Side-chain changes in a nanobody directed at a NYN domain-containing protein

The target was the NYN domain-containing protein of Gordonia phosphorivorans.

Target sequence: MNATISIPSYRDVCAQRRLVLVDIENAARGATTSPDHVQTLRAEISHTLHLGAWDQIIVGCSHYSLLSAKLGWPTARFVVRSGPDGADLALLAELAQIDTSRFAELALVSGDHLFAPAVAAAGIPTTVLSHRTSLSRELRLAANRIRLLSTNHPAAA

Starting nanobody, numbered sequentially: QVQLQESGGGLVQAGGSLRLSCAASRSLSDFIALNWYRQPPGMQRELVATILGEVNIFYADSVKGRFTISRDRARNTVYLQMNSLKPEDTGVYYCNAVSLSRGGPGTYEYWGQGTQVTVSS

Computed backbone of the complex, before any changes:
């Protein structure tokens, strides 16, 4: 049976919130210096995850990608860390501080195994969206659902 | 750099108990995640338990109610208390930690070398 569609109250809207963590450089397979590239990734992520007004979106990126990311995704909150795995570490630090019980769901755009304990510990249904070749086994096992990105070469991976 | 050293493994009969220790070479407050993994014979490594941040704790379904992860900040040591052990708990147990390092090149994830746990029927 499909869920009934209804207009939720203000209190119900807060209870239906989804936390969305995006490593934009993982999705881009590198630093982004083009707002158009970020907009393209945003469009795919938004379509695949069905992003909407109740999503709290946090984007992680390096200092080198920050301007293009803000221009391409101006409605997101940003956390910034440069260096190897920097964006994932910034997002992991955020997730470690967030009371996930305030959210109905978690969505993570990253394949990095560093997230597996945190996704497992979130205590709420989780979706991981990643490139097939970047998705660690540990993260795949921790998530409730997996979705795949397809926008970057080599897309066949 | 960070070093993690596991100890406390060994051979135990089914139904028995072991406590694993993981000594860290620096303060546990420097880590945002403290984890135990295990690798059963002929299988891939799997997450067993984690402490995320200050209070969030996770256990794999296969060990829930039997295993307890804890830490002792004064001794910079993470523990895995394993009770009611089963043969399927046999494997190499690894301590794993994630930190945000302060400057310099290097890794943010650290692994111990593992300690063998063997549970006989």
């Amino acid at each position: 049976m499909n869920a009934t569609i209804s207009i939720p109250s203000y209190r119900d809207v807060c209870a239906q919130r989804r936390l969305v963590l995006v490593d934009i450089e993982n999705a881009a397979r590198g630093a982004t210096t083009s707002p158009d590239h970020v907009q393209t990734l945003r469009a795919e992520i938004s379509h695949t995850l069905h992003l909407g007004a109740w999503d709290q979106i946090i984007v992680g990126c390096s200092h080198y990608s920050l301007l293009s990311a803000k221009l391409g995704w101006p409605t997101a909150r940003f956390v910034v860390r440069s260096g190897p795995d920097g964006a994932d570490l910034a997002l992991l630090a955020e997730l470690a501080q967030i009371d996930t019980s305030r959210f109905a769901e978690l969505a993570l755009v990253s394949g990095d195994h560093l997230f597996a304990p945190a996704v497992a510990a979130a205590g709420i249904p989780t979706t991981v969206l990643s490139h097939r070749t970047s998705l660690s086994r540990e993260l795949r096992l921790a998530a409730n659902r997996i979705r795949l990105l397809s926008t970057n070469h080599p897309a066949a991976a | 750099q960070v070093q993690l050293q596991e100890s406390g493994g060994g051979l135990v009969q089914a139904g028995g108990s072991l406590r694993l220790s993981c000594a860290a070479s620096r303060s546990l407050s420097d880590f945002i995640a403290l984890n135990w993994y295990r690798q059963p014979p002929g299988m891939q490594r799997e997450l067993v338990a984690t402490i995320l941040g200050e209070v969030n704790i996770f256990y794999a379904d296969s060990v829930k109610g039997r295993f307890t992860i804890s830490r002792d900040r004064a001794r910079n040591t993470v523990y895995l208390q394993m009770n009611s052990l089963k043969p399927e708990d046999t494997g190499v147990y690894y301590c794993n930690a994630v930190s945000l390092s302060r400057g310099g090149p290097g890794t943010y994830e650290y692994w111990g070398q593992g300690t063998q746990v063997t549970v006989s029927s």

All structures and binding effects described here were predicted by computation, and none was measured.

Step 1. Binder threonine 50 was changed to methionine, serine 101 to glutamate and tyrosine 108 to glutamate. Thr50 had rested on target Pro117 and Tyr108 on target Leu89, while Ser101 grazed target Arg81. The variant greatly underperformed the starting design in silico, leaving that design as the reference. It could not be placed reliably on the target, so the cause remained unclear.

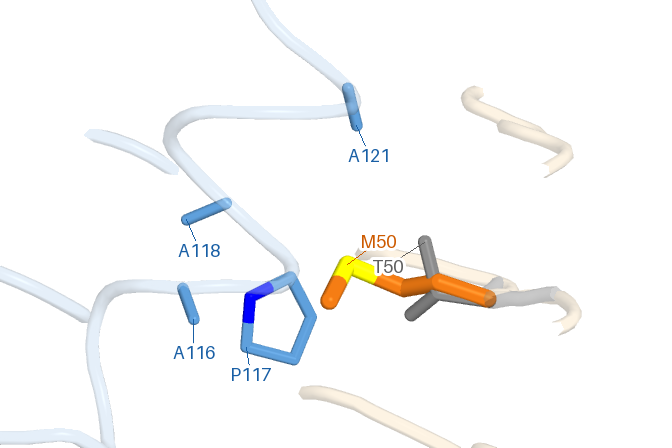
Threonine 50 to methionine, overlaid on the earlier pose near target Pro117, with the old side chain gray, the new orange and target residues blue. Only one of the repeated predictions is pictured each time, with dashes for its possible hydrogen bonds; the discussion ignores those that don't recur across predictions.

Step 2. Isoleucine 32 was changed to arginine, valine 98 to alanine and leucine 100 to tryptophan. These binder residues had touched target Leu92, Leu114, and Arg81 with Leu89, respectively. A large predicted loss followed. No dependable binding arrangement emerged, perhaps because charge and bulk had been introduced against a mostly nonpolar surface.

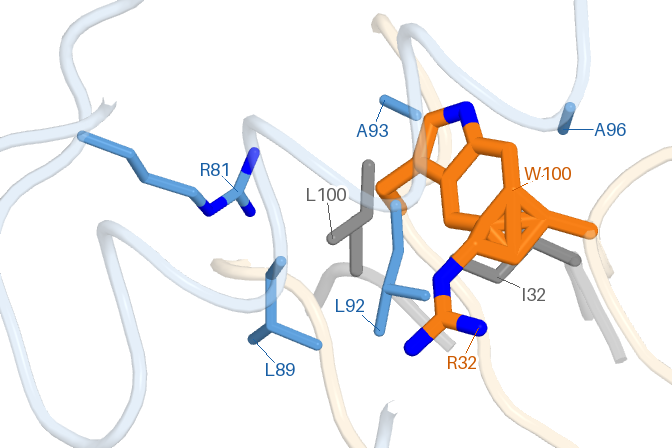
Leucine 100 to tryptophan and isoleucine 32 to arginine, near target Arg81, Leu89 and Leu92.

Step 3. In the binder's CDR3 loop, leucine 100 went to arginine and tyrosine 108 to threonine. Both had lain against target Leu89, and Leu100 also against target Arg81. The modelled interaction got weaker. Arg100 made a backbone hydrogen bond to target Arg81, while Thr108 hydrogen-bonded to target Asp85 and touched Leu89 and Leu114. These contacts apparently did not make up for the nonpolar packing lost at position 100.

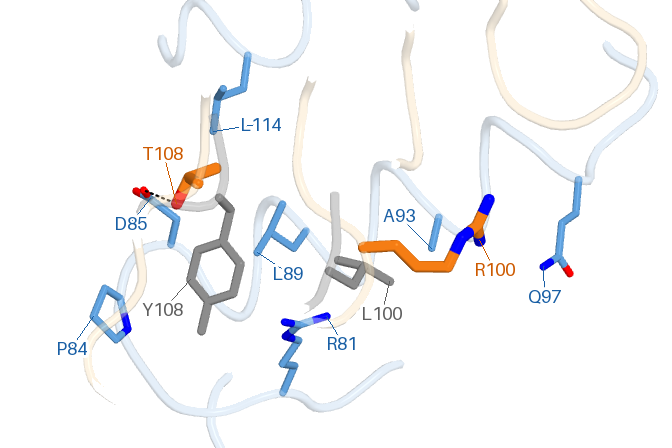
Tyrosine 108 to threonine and leucine 100 to arginine, near target Arg81, Asp85 and Leu89.

Step 4. Binder leucine 100, beside target Arg81 and Leu89, was changed to phenylalanine, and glutamate 109 to alanine. Glu109 had hydrogen-bonded to target His113 and touched target Leu114. The predicted loss was large. The complex was too uncertain to interpret, although alanine could not have retained a side-chain hydrogen bond.

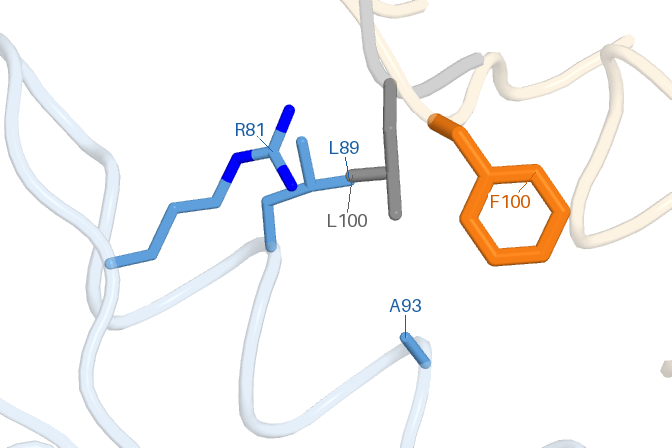
Leucine 100 to phenylalanine, beside target Arg81, Leu89 and Ala93.

Step 5. Leucine 100 was changed to glutamate and tyrosine 108 to glutamine, replacing both binder side chains that covered target Leu89. This design fell far below the reference in silico. Glu100 formed a salt bridge with target Arg81, but Gln108 found no lasting partner. An exposed ion pair, which competes with water, was probably a poor exchange for covering the leucine.

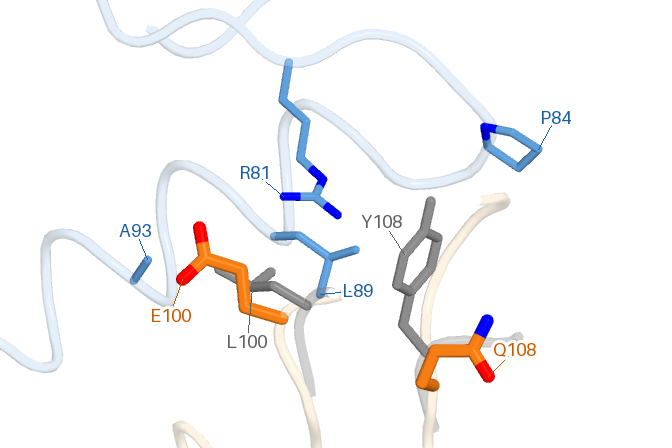
Leucine 100 to glutamate and tyrosine 108 to glutamine, near target Arg81 and Leu89.

Step 6. The same binder pair over target Leu89 was changed again, leucine 100 to valine and tyrosine 108 to glycine. The variant outperformed the start in silico and became the reference. Val100 still packed against target Leu89, Gly108 only brushed it, and binder Val98 moved from target Leu114 to Leu92. A compact nonpolar residue and a flexible glycine may have let the loop settle better, though neither change was tested alone.

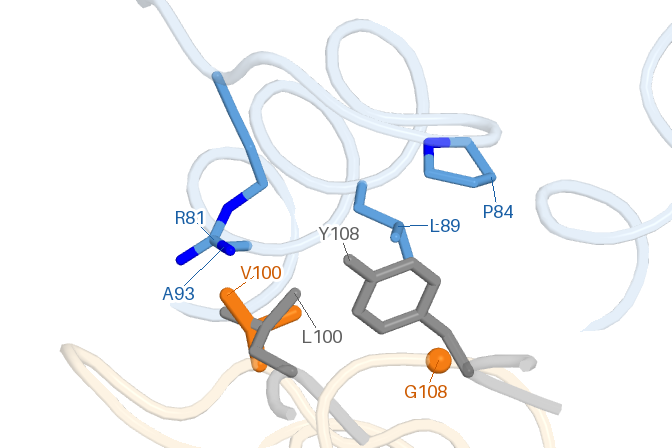
Leucine 100 to valine and tyrosine 108 to glycine, near target Leu89 and Ala93.

Step 7. Binder glycine 53, which just reached target Ala96, was changed to tyrosine, and serine 101, which had a backbone hydrogen bond to target Arg81, to proline. The result was a predicted loss. Pro101 kept that bond, and Tyr53 hydrogen-bonded to the target's Leu92 backbone while touching Leu95 and Ala96. However, the binder shifted, possibly to accommodate the ring, and its Ile32, Leu52 and Val98 parted from target Ala93, Ala96 and Leu92, respectively.

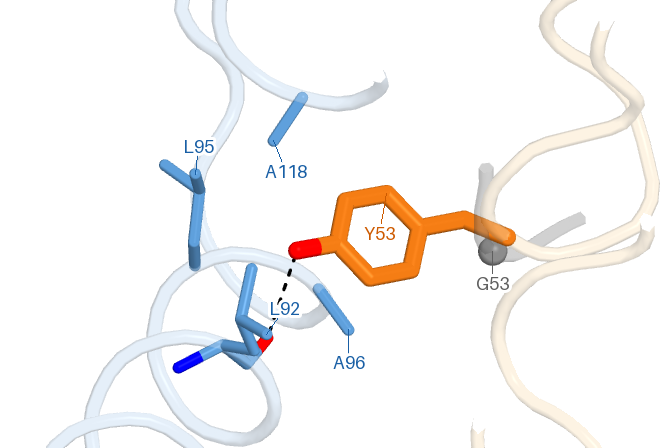
Glycine 53 to tyrosine, beside target Leu92, Leu95 and Ala96.

Step 8. Binder isoleucine 32 was changed to leucine and asparagine 56 to glycine. Ile32 had sat on target Leu92 and Ala93, whereas Asn56 skimmed target Ile98 and Ala121. The modelled interaction became much weaker. Leu32 kept the same partners and Gly56 gave up only marginal ones, so the contacts did not explain the drop.

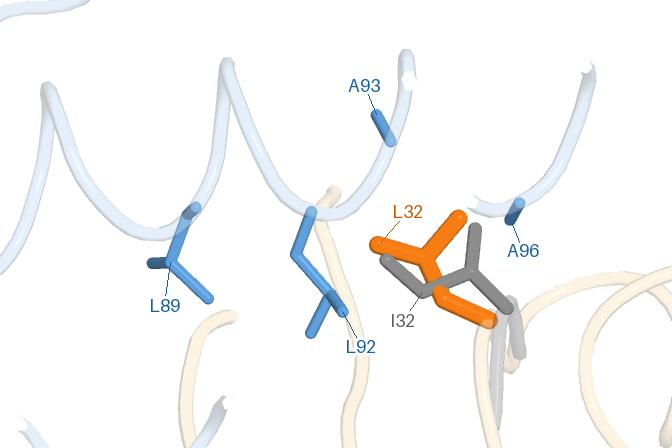
Isoleucine 32 to leucine, beside target Leu92 and Ala93.

Step 9. This step changed binder glycine 53 to tyrosine, threonine 107 to tyrosine and glycine 108 to methionine. The glycines had lightly touched target Ala96 and Leu89, respectively, and Thr107 had leaned on target Arg81. In silico, the variant underperformed by a wide margin. Its position on the target was unresolved, and crowding by the larger side chains was one possible cause.

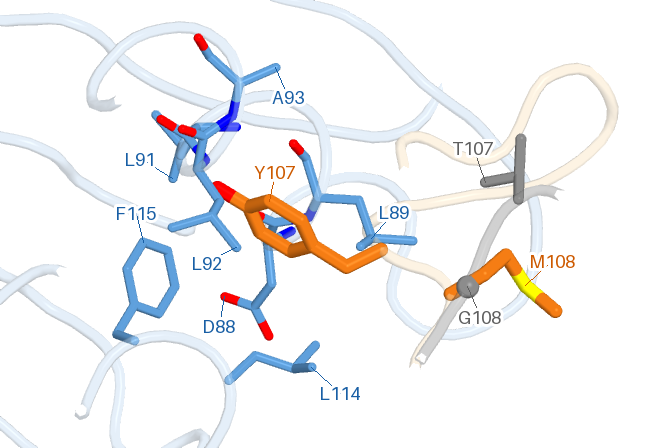
Threonine 107 to tyrosine and glycine 108 to methionine, overlaid on the earlier pose near target Leu89 and Leu92.

Step 10. In the binder's CDR2, threonine 50 went to glycine and phenylalanine 58 to leucine. Thr50 had contacted target Pro117, and Phe58 had covered target Ala120 and Ala121. There was a steep predicted loss. Leu58 reached all three target residues, but Gly50 made no stable contact. The smaller side chains probably filled this part of the interface less completely.

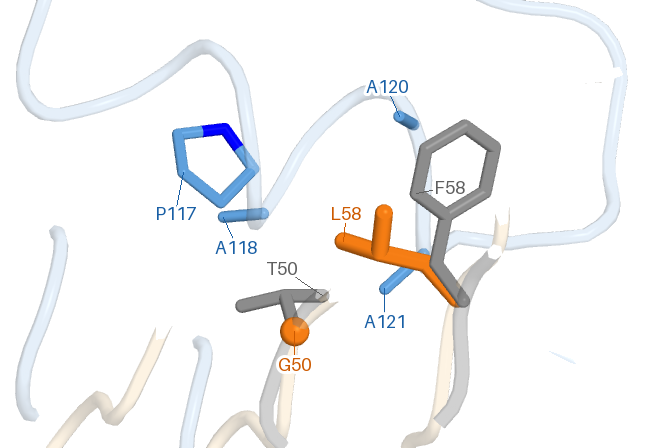
Phenylalanine 58 to leucine and threonine 50 to glycine, near target Pro117, Ala120 and Ala121.

Step 11. Binder isoleucine 32, on target Leu92 and Ala93, was changed to phenylalanine, and phenylalanine 58, on target Ala120 and Ala121, to tyrosine. The modelled interaction weakened sharply. Tyr58 retained its partners, but Phe32 moved to target Ala96. Although binder Thr107 gained target Leu89, Val98 lost target Leu92 and Ser101 lost its bond to target Arg81, suggesting that the changes disturbed CDR3.

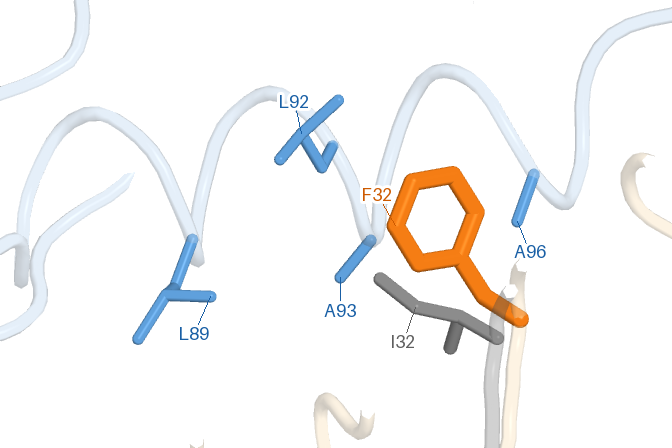
Isoleucine 32 to phenylalanine, near target Leu92, Ala93 and Ala96.

Step 12. Binder glycine 53, at the edge of target Ala96, was changed to arginine, and valine 98, against target Leu92, to isoleucine. The design underperformed the reference in silico. Arg53 settled on target Ala96, but binder Ile98 only grazed target Leu89, Leu92 and Leu114, and binder Ile32 lost target Ala93. The added volume seemed to loosen the surrounding fit.

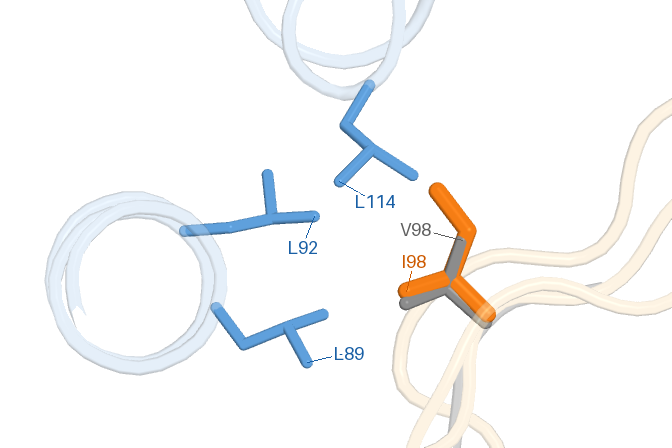
Valine 98 to isoleucine, among target Leu89, Leu92 and Leu114.

Step 13. Binder asparagine 35 was changed to leucine, leucine 52 to glycine and serine 101 to leucine. Asn35 had touched target Pro117, Leu52 had spanned target Ala96, Ala118 and Ala121, and Ser101 had its backbone bond to target Arg81. A large loss was predicted. No trustworthy complex was obtained, though removing the side chain that bridged the alanines plausibly contributed.

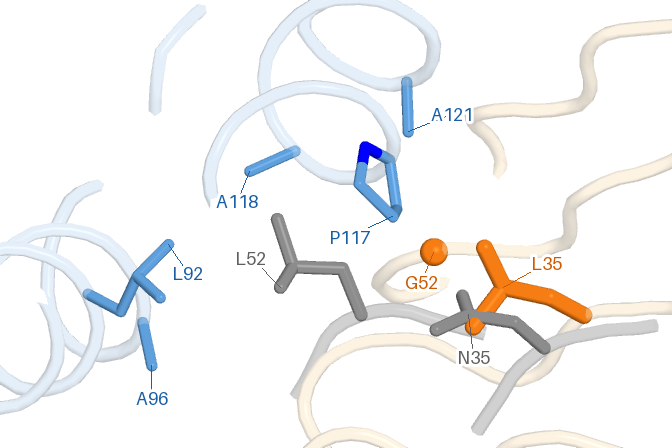
Leucine 52 to glycine and asparagine 35 to leucine, near target Ala96, Pro117 and Ala118.

Step 14. Binder phenylalanine 58, over target Ala120 and Ala121, was changed to leucine, and glutamate 109, hydrogen-bonded to target His113, to aspartate. The variant underperformed badly in silico, and its placement was uncertain. Aspartate preserved the charge but may have lacked the reach, an effect inseparable here from losing the ring at position 58.

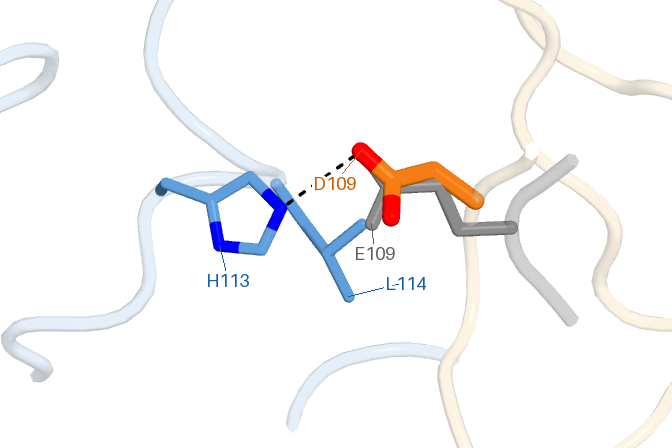
Glutamate 109 to aspartate, beside target His113 and Leu114.

Step 15. Binder leucine 52 was changed to phenylalanine, phenylalanine 58 to tryptophan and glycine 104 to glutamate. Leu52 had touched target Ala96, Ala118 and Ala121, Phe58 had covered target Ala120 and Ala121, and Gly104 had no consistent partner. The modelled interaction got stronger, and this design became the reference. Phe52 reached target Leu92, Leu95, Ala96 and Ala118, while Trp58 kept both alanines and hydrogen-bonded to the target's Ala120 backbone. Glu104 scarcely met target Arg81, to which binder Val100 gained a backbone hydrogen bond. Broad rings probably suited the room left by the small alanines on these helices, although no change was isolated.

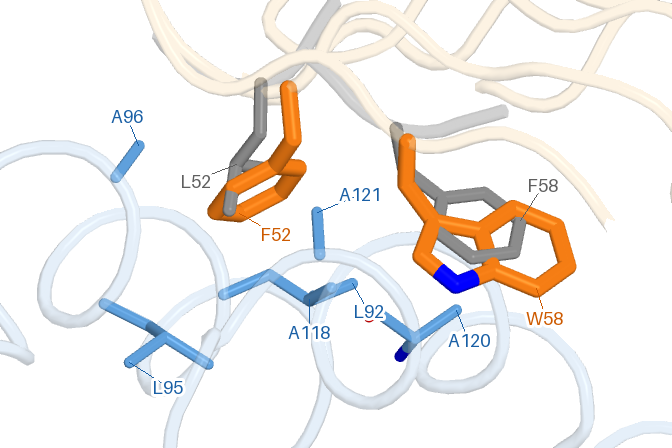
Leucine 52 to phenylalanine and phenylalanine 58 to tryptophan, near target Leu92, Leu95 and Ala120.

Step 16. Binder threonine 50 went to tyrosine, phenylalanine 52 to histidine and asparagine 56 to aspartate. Thr50 had rested on target Pro117, Phe52 had covered the patch around target Leu95, and Asn56 had brushed target Ala121. The predicted loss was severe. The binder sat differently, with Tyr50 on target Pro84, His52 hydrogen-bonded to target Asp85, and Asp56 near the like charges of target Asp85 and Asp112. Added bulk and polarity had probably made the original nonpolar site unsuitable.

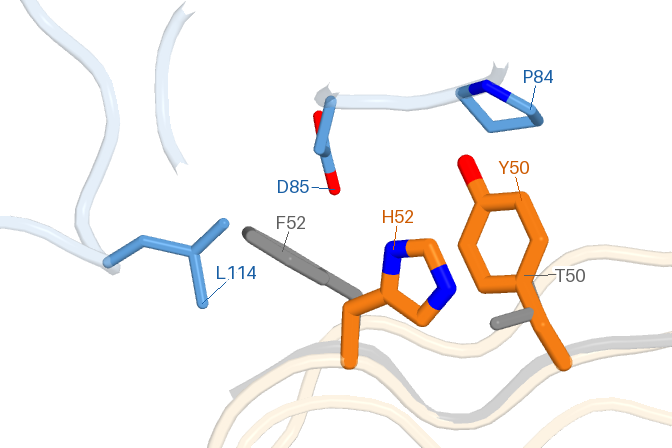
Phenylalanine 52 to histidine and threonine 50 to tyrosine, near target Pro84 and Asp85, with the earlier binder overlaid on the variant's pose.

Step 17. Binder asparagine 35, on target Pro117, was changed to threonine, and phenylalanine 52, on target Leu92, Leu95, Ala96 and Ala118, to tyrosine. The modelled interaction was essentially unchanged, and the reference was retained. Both residues kept their partners, and Tyr52 added hydrogen bonds to the target backbone at Leu92 and Ala96. Those bonds may only have repaid the cost of removing the hydroxyl from water.

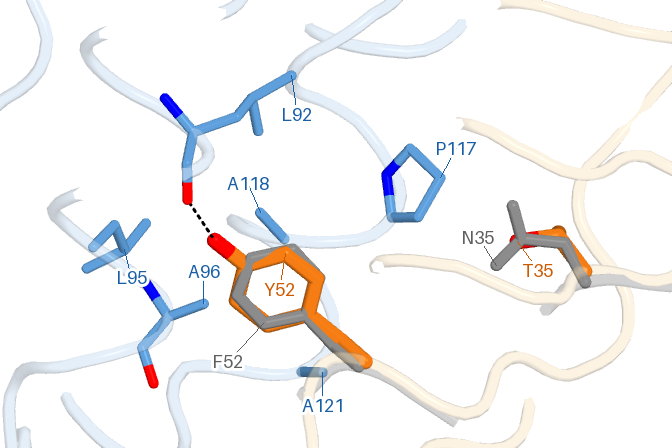
Phenylalanine 52 to tyrosine and asparagine 35 to threonine, near target Leu92, Ala96 and Pro117.

Step 18. Binder valine 100 was changed to isoleucine and glutamate 109 to asparagine. Val100 had contacted target Arg81, Leu89 and Ala93, and Glu109 target His113 and Leu114. The variant substantially underperformed in silico. Ile100 preserved the valine's contacts, and Asn109 still hydrogen-bonded to target His113 but no longer packed against it. So small a difference explained little, though the lost charge or extra bulk may have mattered.

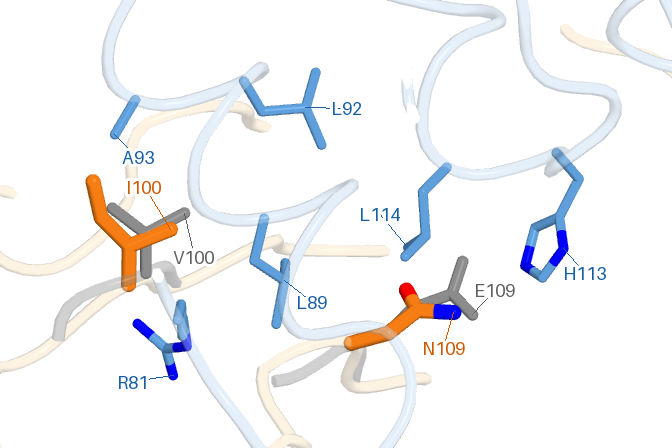
Valine 100 to isoleucine and glutamate 109 to asparagine, near target Leu89, His113 and Leu114.

The best design was that of step 15, which added Phe52, Trp58 and Glu104 to the Val100 and Gly108 of step 6. It far outperformed the start in silico, and its interface was predicted with confidence.

Final nanobody: QVQLQESGGGLVQAGGSLRLSCAASRSLSDFIALNWYRQPPGMQRELVATIFGEVNIWYADSVKGRFTISRDRARNTVYLQMNSLKPEDTGVYYCNAVSVSRGEPGTGEYWGQGTQVTVSS

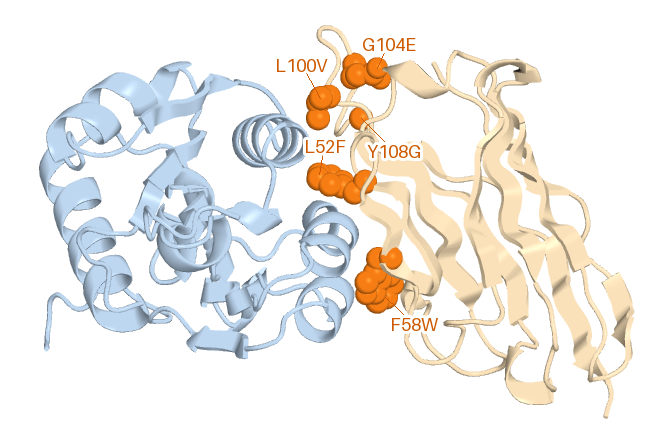
The final complex, with the target pale blue, the binder pale orange and side chains differing from the start as orange spheres.

Overall, the predictions favored a binder that covered the target's nonpolar helical surface with aromatic CDR2 residues and compact CDR3 side chains. Binder position 52 suited phenylalanine or tyrosine against target Leu92, Leu95, Ala96 and Ala118, and position 58 suited tryptophan over target Ala120 and Ala121. Near target Leu89, the preferred pair was Val100 with Gly108. Binder Ile32 and Val98 supplied further nonpolar packing, while Asn35, Leu47 and Thr50 surrounded target Pro117. Hydrogen bonds joined binder Glu109 to target His113, Val100 and Ser101 to target Arg81, and the unvaried Gln44 and Arg45 to target Arg137.

The predictions disfavored designs with charged or aromatic residues at binder position 100, large residues at 53, glycine or histidine at 52, leucine at 58, or any tested replacement of Ile32, Thr50 or Glu109. Because changes always came in combination, these preferences remained inferences. New polar contacts brought no predicted gain where they came at the expense of the nonpolar fit.